The target is a nuclear transport factor 2 family protein from Novosphingobium.

Target sequence: MIDDETELRQLLEKQRIWECLLRYTRGMDRLDRELTLSAYHDGAMEDHGAVIAPYDQFVDRVLEVHRRDDVATQHYMTNFWCEVDGDAAHAETYMFCYMVKPVAPDICAFGRTVDRLEKRDGRWGIVDRVSIKEGITHFEQVEAGGFFAMKPQSLAQAARDRSDASYRRPVIVARD

Starting nanobody, numbered sequentially along the chain: EVQLVESGGGLVQAGGSLRLSCVASGITISNNYLAWYRQPPGNERDWVATILGGHTFYADSVKGRFTVSRDNAKNTLYLQMNSLEPEDTATYYCWDFMDYIWGQGTLVTVSS

Computed backbone of the complex, before any changes:
């Protein structure tokens, strides 16, 4: 039997784990190395199928490719399933990754991540990640590229660096 | 020990044809996103062609001249290059995008 205090702690820890996983996906989408690595603990390993590597080597390989080939990504995490046991946890997350490429078809890759996490010094981090690939499809866009008409002062132009509006604190929309 | 090994490069005169092969070992290529890229001397790698499932896609510069295909029984990706031009001179790489694995490259030189 679980009392309310224990259940509330479980809920809090699962939220913290969810936010940990979001640092990975936001980091990848914004080409933010430090944010992406902050989802992991030192010594973490990633099994990405054909590539099994330390977390930092894996992340650097992915970021290098996305920067070189101008691949803009959007990672969508869903169906979060998490089991917390003290300072240890396991999470399964479904993922869609939509990828915009300037000179190739857009693609959506989908699958799951299976994570073993540990809480160290009050912070959750991935220590083992398995990325399971379950499918891929392609899309044709109506327009080339990834932007729409913008006013000169608009912050709505996406950027994959710290100039992106998502890094502004506070974010302020200009008032005429 | 996962590897992609390109072969079939060489010297060819303009207007000629060449077929590149990329043999995969340690992985099965049948359902993967596979691509050919090329790196002209002193330049960055450029996308050439992609095979994804039963679909093929081509850069505008090679459309109609190049054909990408695969033989699943041989675990091999191919690039048939016809009507070659000096601008096609490059090191050609096969690429498994979803696994982030490059081959070692094979040099194609097209002389005038």
């Amino acid at each position: 039997m679980i009392d309310d205090e224990t259940e509330l702690r479980q809920l809090l820890e699962k939220q913290r784990i969810w936010e940990c996983l979001l640092r990975y996906t936001r980091g990848m989408d914004r080409l933010d190395r430090e944010l992406t690595l902050s989802a992991y603990h030192d010594g973490a390993m990633e099994d990405h199928g054909a590539v099994i590597a330390p977390y930092d080597q894996f992340v650097d390989r992915v970021l290098e490719v996305h920067r070189r080939d101008d691949v803009a990504t959007q990672h969508y995490m869903t169906n979060f399933w998490c089991e917390v046991d003290g300072d240890a946890a396991h999470a399964e997350t479904y993922m869609f990754c939509y990828m915009v490429k300037p000179v190739a078809p857009d693609i959506c890759a989908f699958g799951r991540t299976v994570d073993r996490l540990e809480k160290r010094d009050g912070r959750w981090g991935i220590v083992d990640r398995v990325s399971i690939k379950e499918g891929i499809t392609h899309f044709e866009q109506v327009e080339a590229g990834g932007f729409f008409a913008m006013k000169p002062q608009s912050l709505a132009q996406a950027a994959r660096d710290r100039s992106d509006a998502s890094y502004r604190r506070p974010v302020i929309v200009a008032r005429d | 020990e996962v590897q992609l090994v390109e072969s079939g490069g060489g010297l060819v005169q303009a207007g000629g044809s060449l077929r590149l092969s990329c043999v995969a070992s340690g992985i099965t290529i049948s359902n993967n996103y596979l691509a050919w890229y090329r790196q002209p001397p002193g330049n960055e790698r450029d996308w050439v062609a992609t095979i994804l499932g039963g679909h093929t896609f081509y850069a505008d510069s090679v459309k109609g001249r190049f054909t990408v295909s695969r033989d699943n029984a041989k675990n091999t990706l191919y690039l048939q290059m016809n009507s070659l031009e000096p601008e096609d001179t490059a090191t050609y790489y096969c690429w498994d995008f979803m696994d982030y694995i490059w081959g070692q490259g094979t040099l194609v030189t097209v002389s005038s």

All structures and binding outcomes described here were computed, not measured.

## Trial 1: Y100L

Y100L, in the binder's CDR3, improved predicted binding. Tyr100 had rested against the target's helical residues Arg61, Val62 and Val65. Leucine kept the backbone hydrogen bond to Arg61 but turned its side-chain contacts toward His48 and Phe58, suggesting that a compact aliphatic group settled into this site better than a ring. This variant became the template, the design on which further substitutions were made.

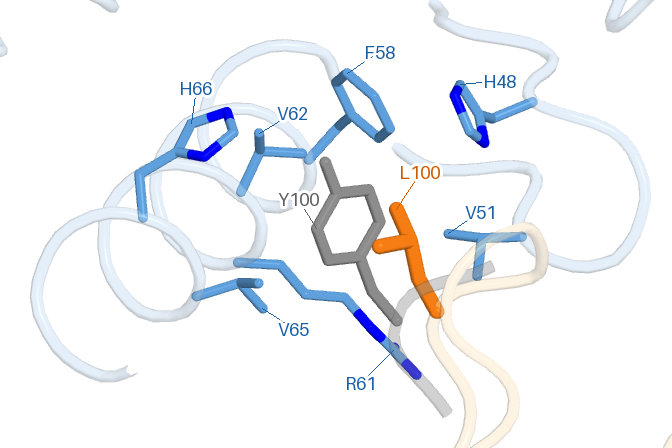
Y100L, with the old side chain gray, the new one orange and target residues blue, including His48, Phe58, Arg61 and Val65. In every panel, a dashed line is a polar contact in that particular model; some don't hold up in repeat predictions, and the text doesn't count them.

## Trial 2: F97L

With F97L, also in CDR3, the modelled interface improved. Phe97 had touched the target's strand residues Met99 and Ile136, whereas leucine touched only Met99. The lost contact does not explain the gain, though leucine may have fitted more easily against the methionine. The substitution joined the template.

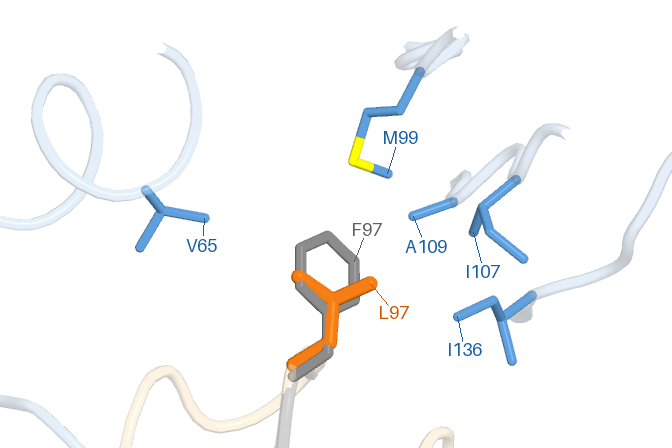
F97L with target residues Met99, Ile107 and Ile136.

## Trial 3: H55D

The CDR2 substitution H55D left predicted binding essentially unchanged. The binder's histidine had lain against target His138, and aspartate hydrogen-bonded to that residue instead. One interaction was apparently worth about as much as the other, and the template kept His55.

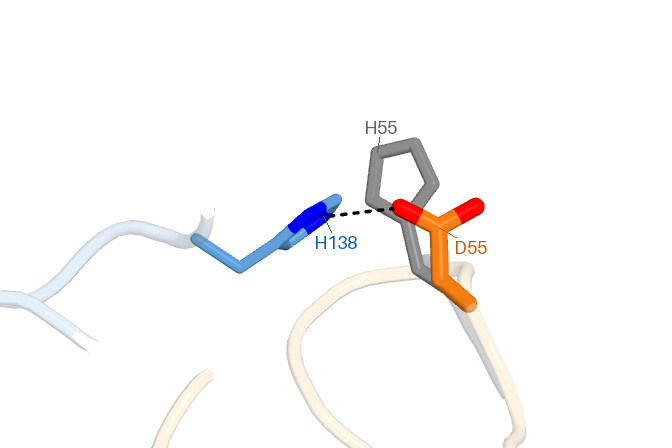
H55D beside target His138.

## Trial 4: L97V

L97V reduced predicted binding. Leu97 had reached target Met99, but valine made no persistent contact with the target. Being a carbon shorter, it was probably unable to span the gap, so leucine stayed.

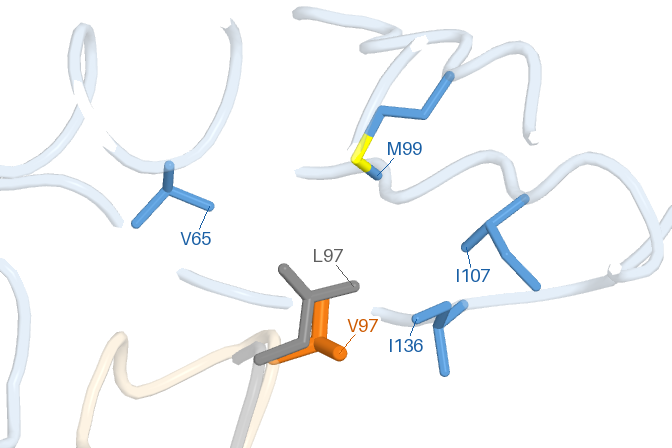
L97V with target residues Val65, Met99 and Ile136.

## Trial 5: L52F/L97F

When L52F in CDR2 was combined with L97F, the modelled interface deteriorated. Leu52 had contacted target Ile136 and His138, and phenylalanine added Ile107 and Thr137. Phe97 added Val65 and Ile136 to the existing Met99 contact. Touching more of the target evidently did not mean fitting it better. Since Phe97 had already fared worse than leucine, the loss could not be assigned to Phe52. Neither substitution was kept.

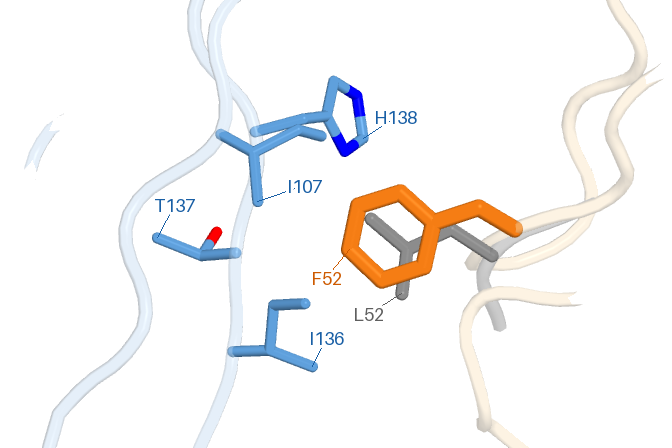
L52F with target residues Ile107, Ile136, Thr137 and His138.

## Trial 6: Y33F

Predicted binding was reduced by Y33F in CDR1. Both rings lay against target Ile107 and Ile136, so the contacts offered no direct explanation. The tyrosine hydroxyl had hydrogen-bonded to target Lys101 in the starting model, which hints at a polar role, but that bond was not evident in the template. Tyr33 was retained.

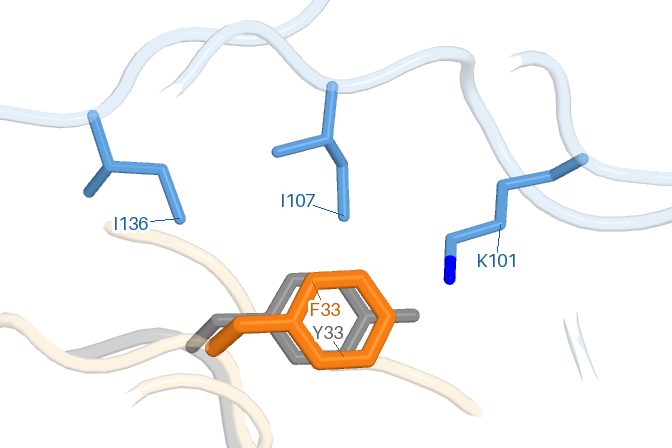
Y33F with target residues Lys101, Ile107 and Ile136.

## Trial 7: L100W

L100W sharply reduced predicted binding. Tryptophan still met target His48 and Phe58 and also reached Val62 and Val65, but it lost leucine's contact with Arg61, including the backbone hydrogen bond. The bulky indole may have pushed CDR3 away from that anchor, consistent with leucine's earlier advantage over tyrosine. Leu100 remained.

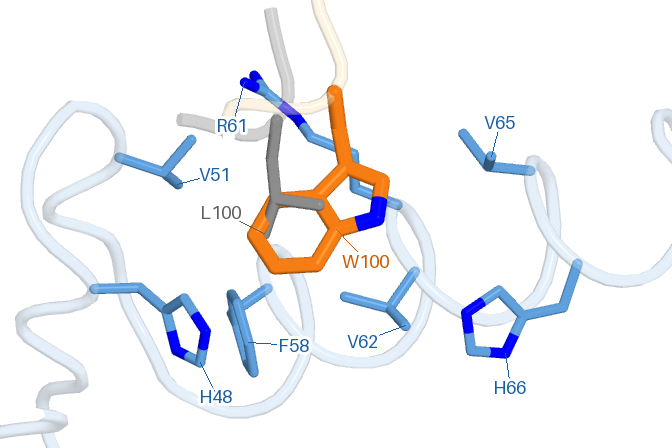
L100W among target residues His48, Phe58, Arg61, Val62 and Val65.

## Trial 8: M98N

The modelled interface deteriorated with M98N in CDR3. Met98 had lain across the target's strand residues Ala109, Lys133 and Ile136, with a backbone hydrogen bond to Lys133. Asparagine preserved that bond and the Ile136 contact but gave up the remaining packing. A short amide was probably a poor replacement for a long, flexible nonpolar chain, and it was not adopted.

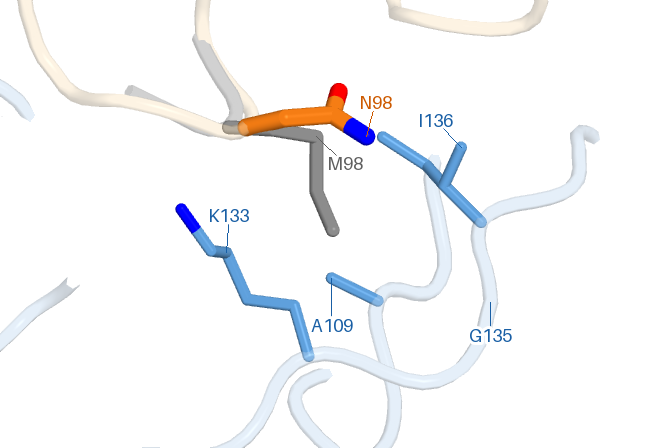
M98N with target residues Ala109, Lys133 and Ile136.

## Trial 9: I27D/L52Y

Pairing I27D in CDR1 with L52Y greatly reduced predicted binding. In the template, Ile27 only grazed target Ala50, while Leu52 sat against Ile136 and His138. The variant could not be placed reliably on the target, so its contacts could not be read. The new charge, the larger ring or both may have been responsible, and both were discarded.

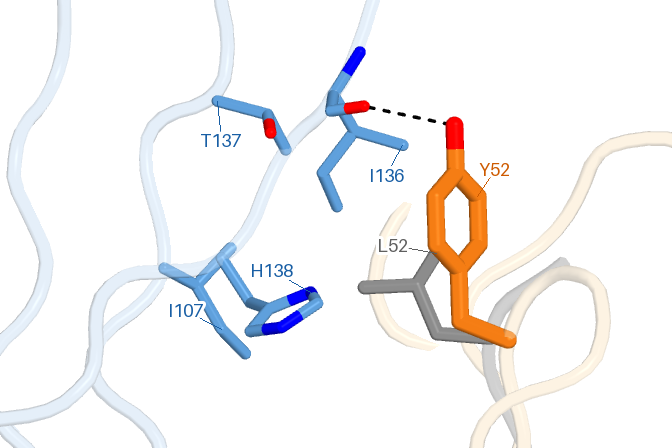
L52Y with target residues Ile107, Ile136 and His138.

## Trial 10: M98F

M98F reduced predicted binding. Phenylalanine stayed against target Lys133 and Ile136 but lost the Ala109 contact and the backbone hydrogen bond to Lys133. Taken with the asparagine result, this suggested that the site needed methionine's slender, flexible shape as well as its hydrophobicity. The template kept Met98.

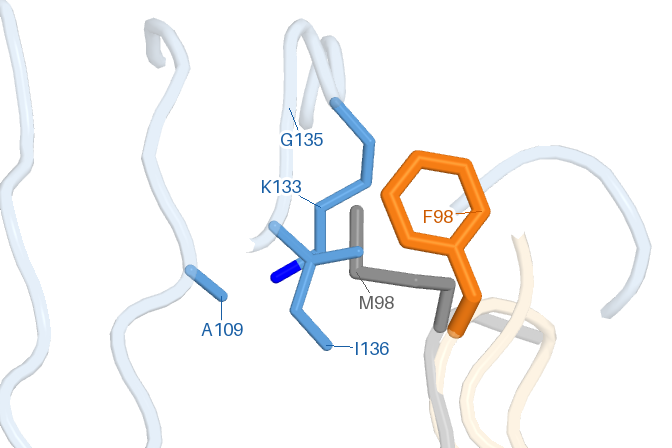
M98F with target residues Ala109, Lys133 and Ile136.

## Trial 11: H55N

After H55N, predicted binding was about the same. Asparagine only brushed target His138, against which the binder's histidine had rested. With aspartate also tolerated, position 55 seemed to contribute little that depended on its side chain. The template stood.

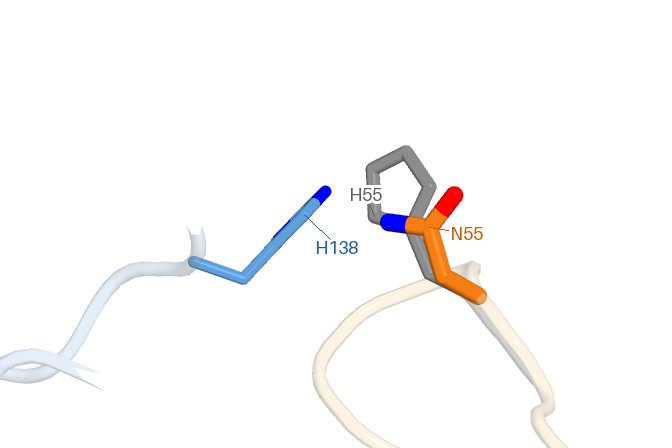
H55N beside target His138.

## Trial 12: L52R

With L52R, the modelled interface deteriorated severely. Leucine had covered target Ile136 and His138, whereas the arginine variant gave no trustworthy binding arrangement. A long, charged side chain was plausibly hard to accommodate against this partly nonpolar strand, although there were no reliable contacts to confirm it. Arginine was not carried forward.

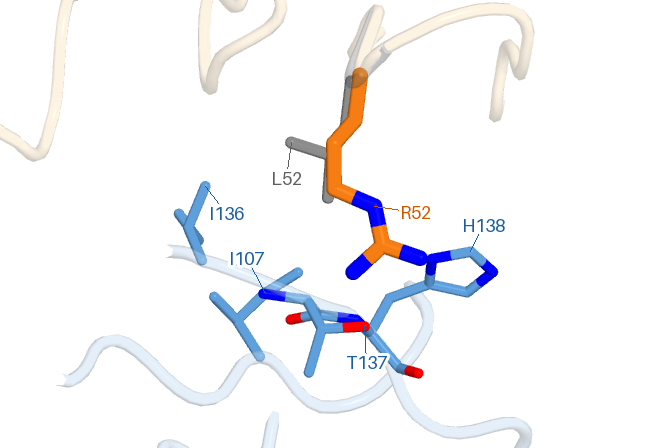
L52R, laid onto the earlier design's pose, with target residues Ile107, Ile136 and His138.

## Trial 13: Y33T/M98S

Y33T/M98S brought a large reduction in predicted binding. Thr33 scarcely reached target Ile107 and Ile136, which the tyrosine ring had covered. Ser98 kept the backbone hydrogen bond to Lys133 but none of methionine's packing. Elsewhere, the binder's Leu97 picked up Ile107, Trp102 picked up Asp69, and Leu100 exchanged His48 for Val62. Shrinking both side chains probably uncovered the nonpolar patch around Ile136 and let the binder shift, though their separate effects were unresolved. Neither was kept.

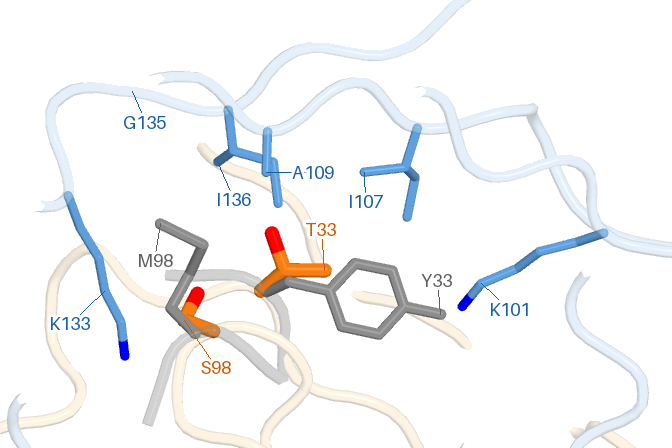
Y33T/M98S with target residues Ile107, Ala109, Lys133 and Ile136.

## Trial 14: L52I/D99E

L52I, together with D99E in CDR3, improved predicted binding. Ile52 kept leucine's contacts with target Ile136 and His138 and added Thr137. Glu99 preserved aspartate's salt bridge to Lys133 and its contact with Ala50, and gained a hydrogen bond to the Ala50 backbone, presumably through its longer reach. Meanwhile, the binder's Met98 lost its backbone hydrogen bond to Lys133. Either substitution could have supplied the gain, and both entered the template.

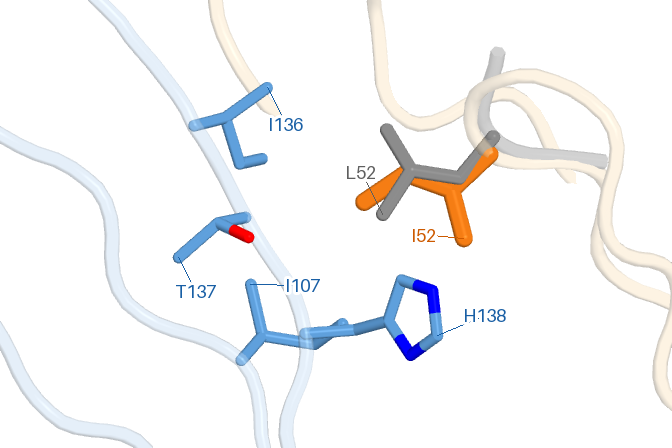
L52I with target residues Ile136, Thr137 and His138.

## Trial 15: I52P/Y58S

The CDR2 pair I52P/Y58S made no appreciable difference to predicted binding. Proline kept target His138 but traded Ile136 and Thr137 for Pro105. Tyr58 had made no lasting target contact, and serine just grazed Val103. The binder's Phe57 gained Ala104, while His55 lost His138. CDR2 appeared to have moved some of its contacts from the target's strand to the neighboring loop without net benefit, and the template was left as it was.

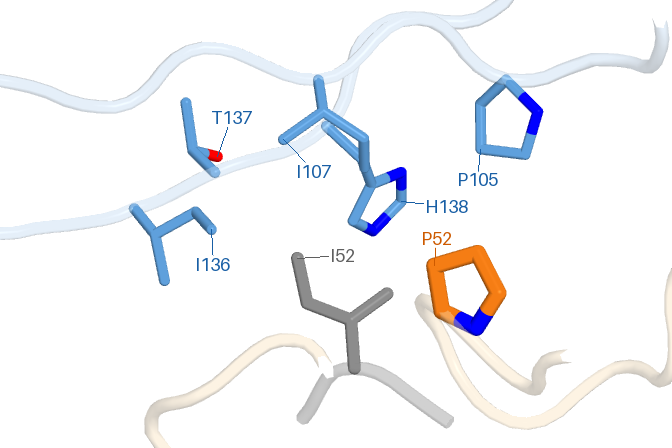
I52P with target residues Pro105, Ile136, Thr137 and His138.

## Trial 16: I52P

On its own, I52P reduced predicted binding. Proline retained only target His138, losing Ile136 and Thr137, and the new contact between the binder's Trp47 and target Ala104 apparently did not make up for them. This implied that Y58S had offset proline's cost in the previous trial, although it was never tested alone. Ile52 stayed.

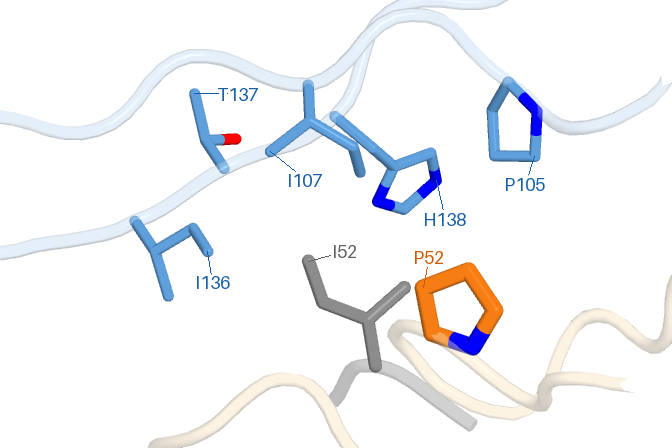
I52P on its own, with target residues Ile136, Thr137 and His138.

## The final design and the target's preferences

The best design came from trial 14 and carried L52I/F97L/D99E/Y100L. Its predicted binding was greatly improved over the start, though the modelled interface was only moderately confident.

Final sequence: EVQLVESGGGLVQAGGSLRLSCVASGITISNNYLAWYRQPPGNERDWVATIIGGHTFYADSVKGRFTVSRDNAKNTLYLQMNSLEPEDTATYYCWDLMELIWGQGTLVTVSS

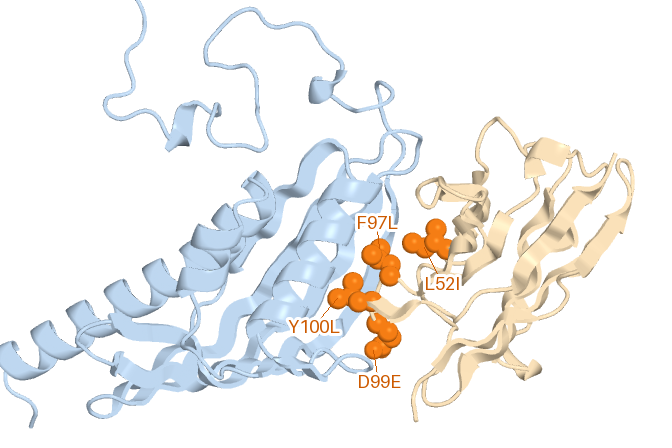
The whole final complex, with the target pale blue, the binder pale orange and side chains that differ from the start as orange spheres.

The predictions favored a closely fitted, largely aliphatic CDR3. Leucine suited binder position 97, where it reached target Met99, and position 100, where it met His48 and Phe58 while its backbone bonded to Arg61. Position 98 preferred flexible methionine against Lys133 and Ile136. An acidic residue at 99 paired with Lys133, and glutamate also reached the Ala50 backbone.

Outside CDR3, the models favored covering target Ile136 with tyrosine at binder position 33 and a branched aliphatic residue at 52, with isoleucine's advantage seen only alongside Glu99. Position 55 tolerated each polar replacement tried. The binder's Tyr37, Trp95 and Trp102 met the target helix at Asp69, Val65 and Arg68, respectively, but were never varied.

The predictions argued against aromatic rings at 97, 98 and 100, short side chains at 97 and 98, removal of the Tyr33 hydroxyl, and arginine or an uncompensated proline at 52. They favored side chains of the length and shape that fitted each site over larger ones that merely touched more of the target.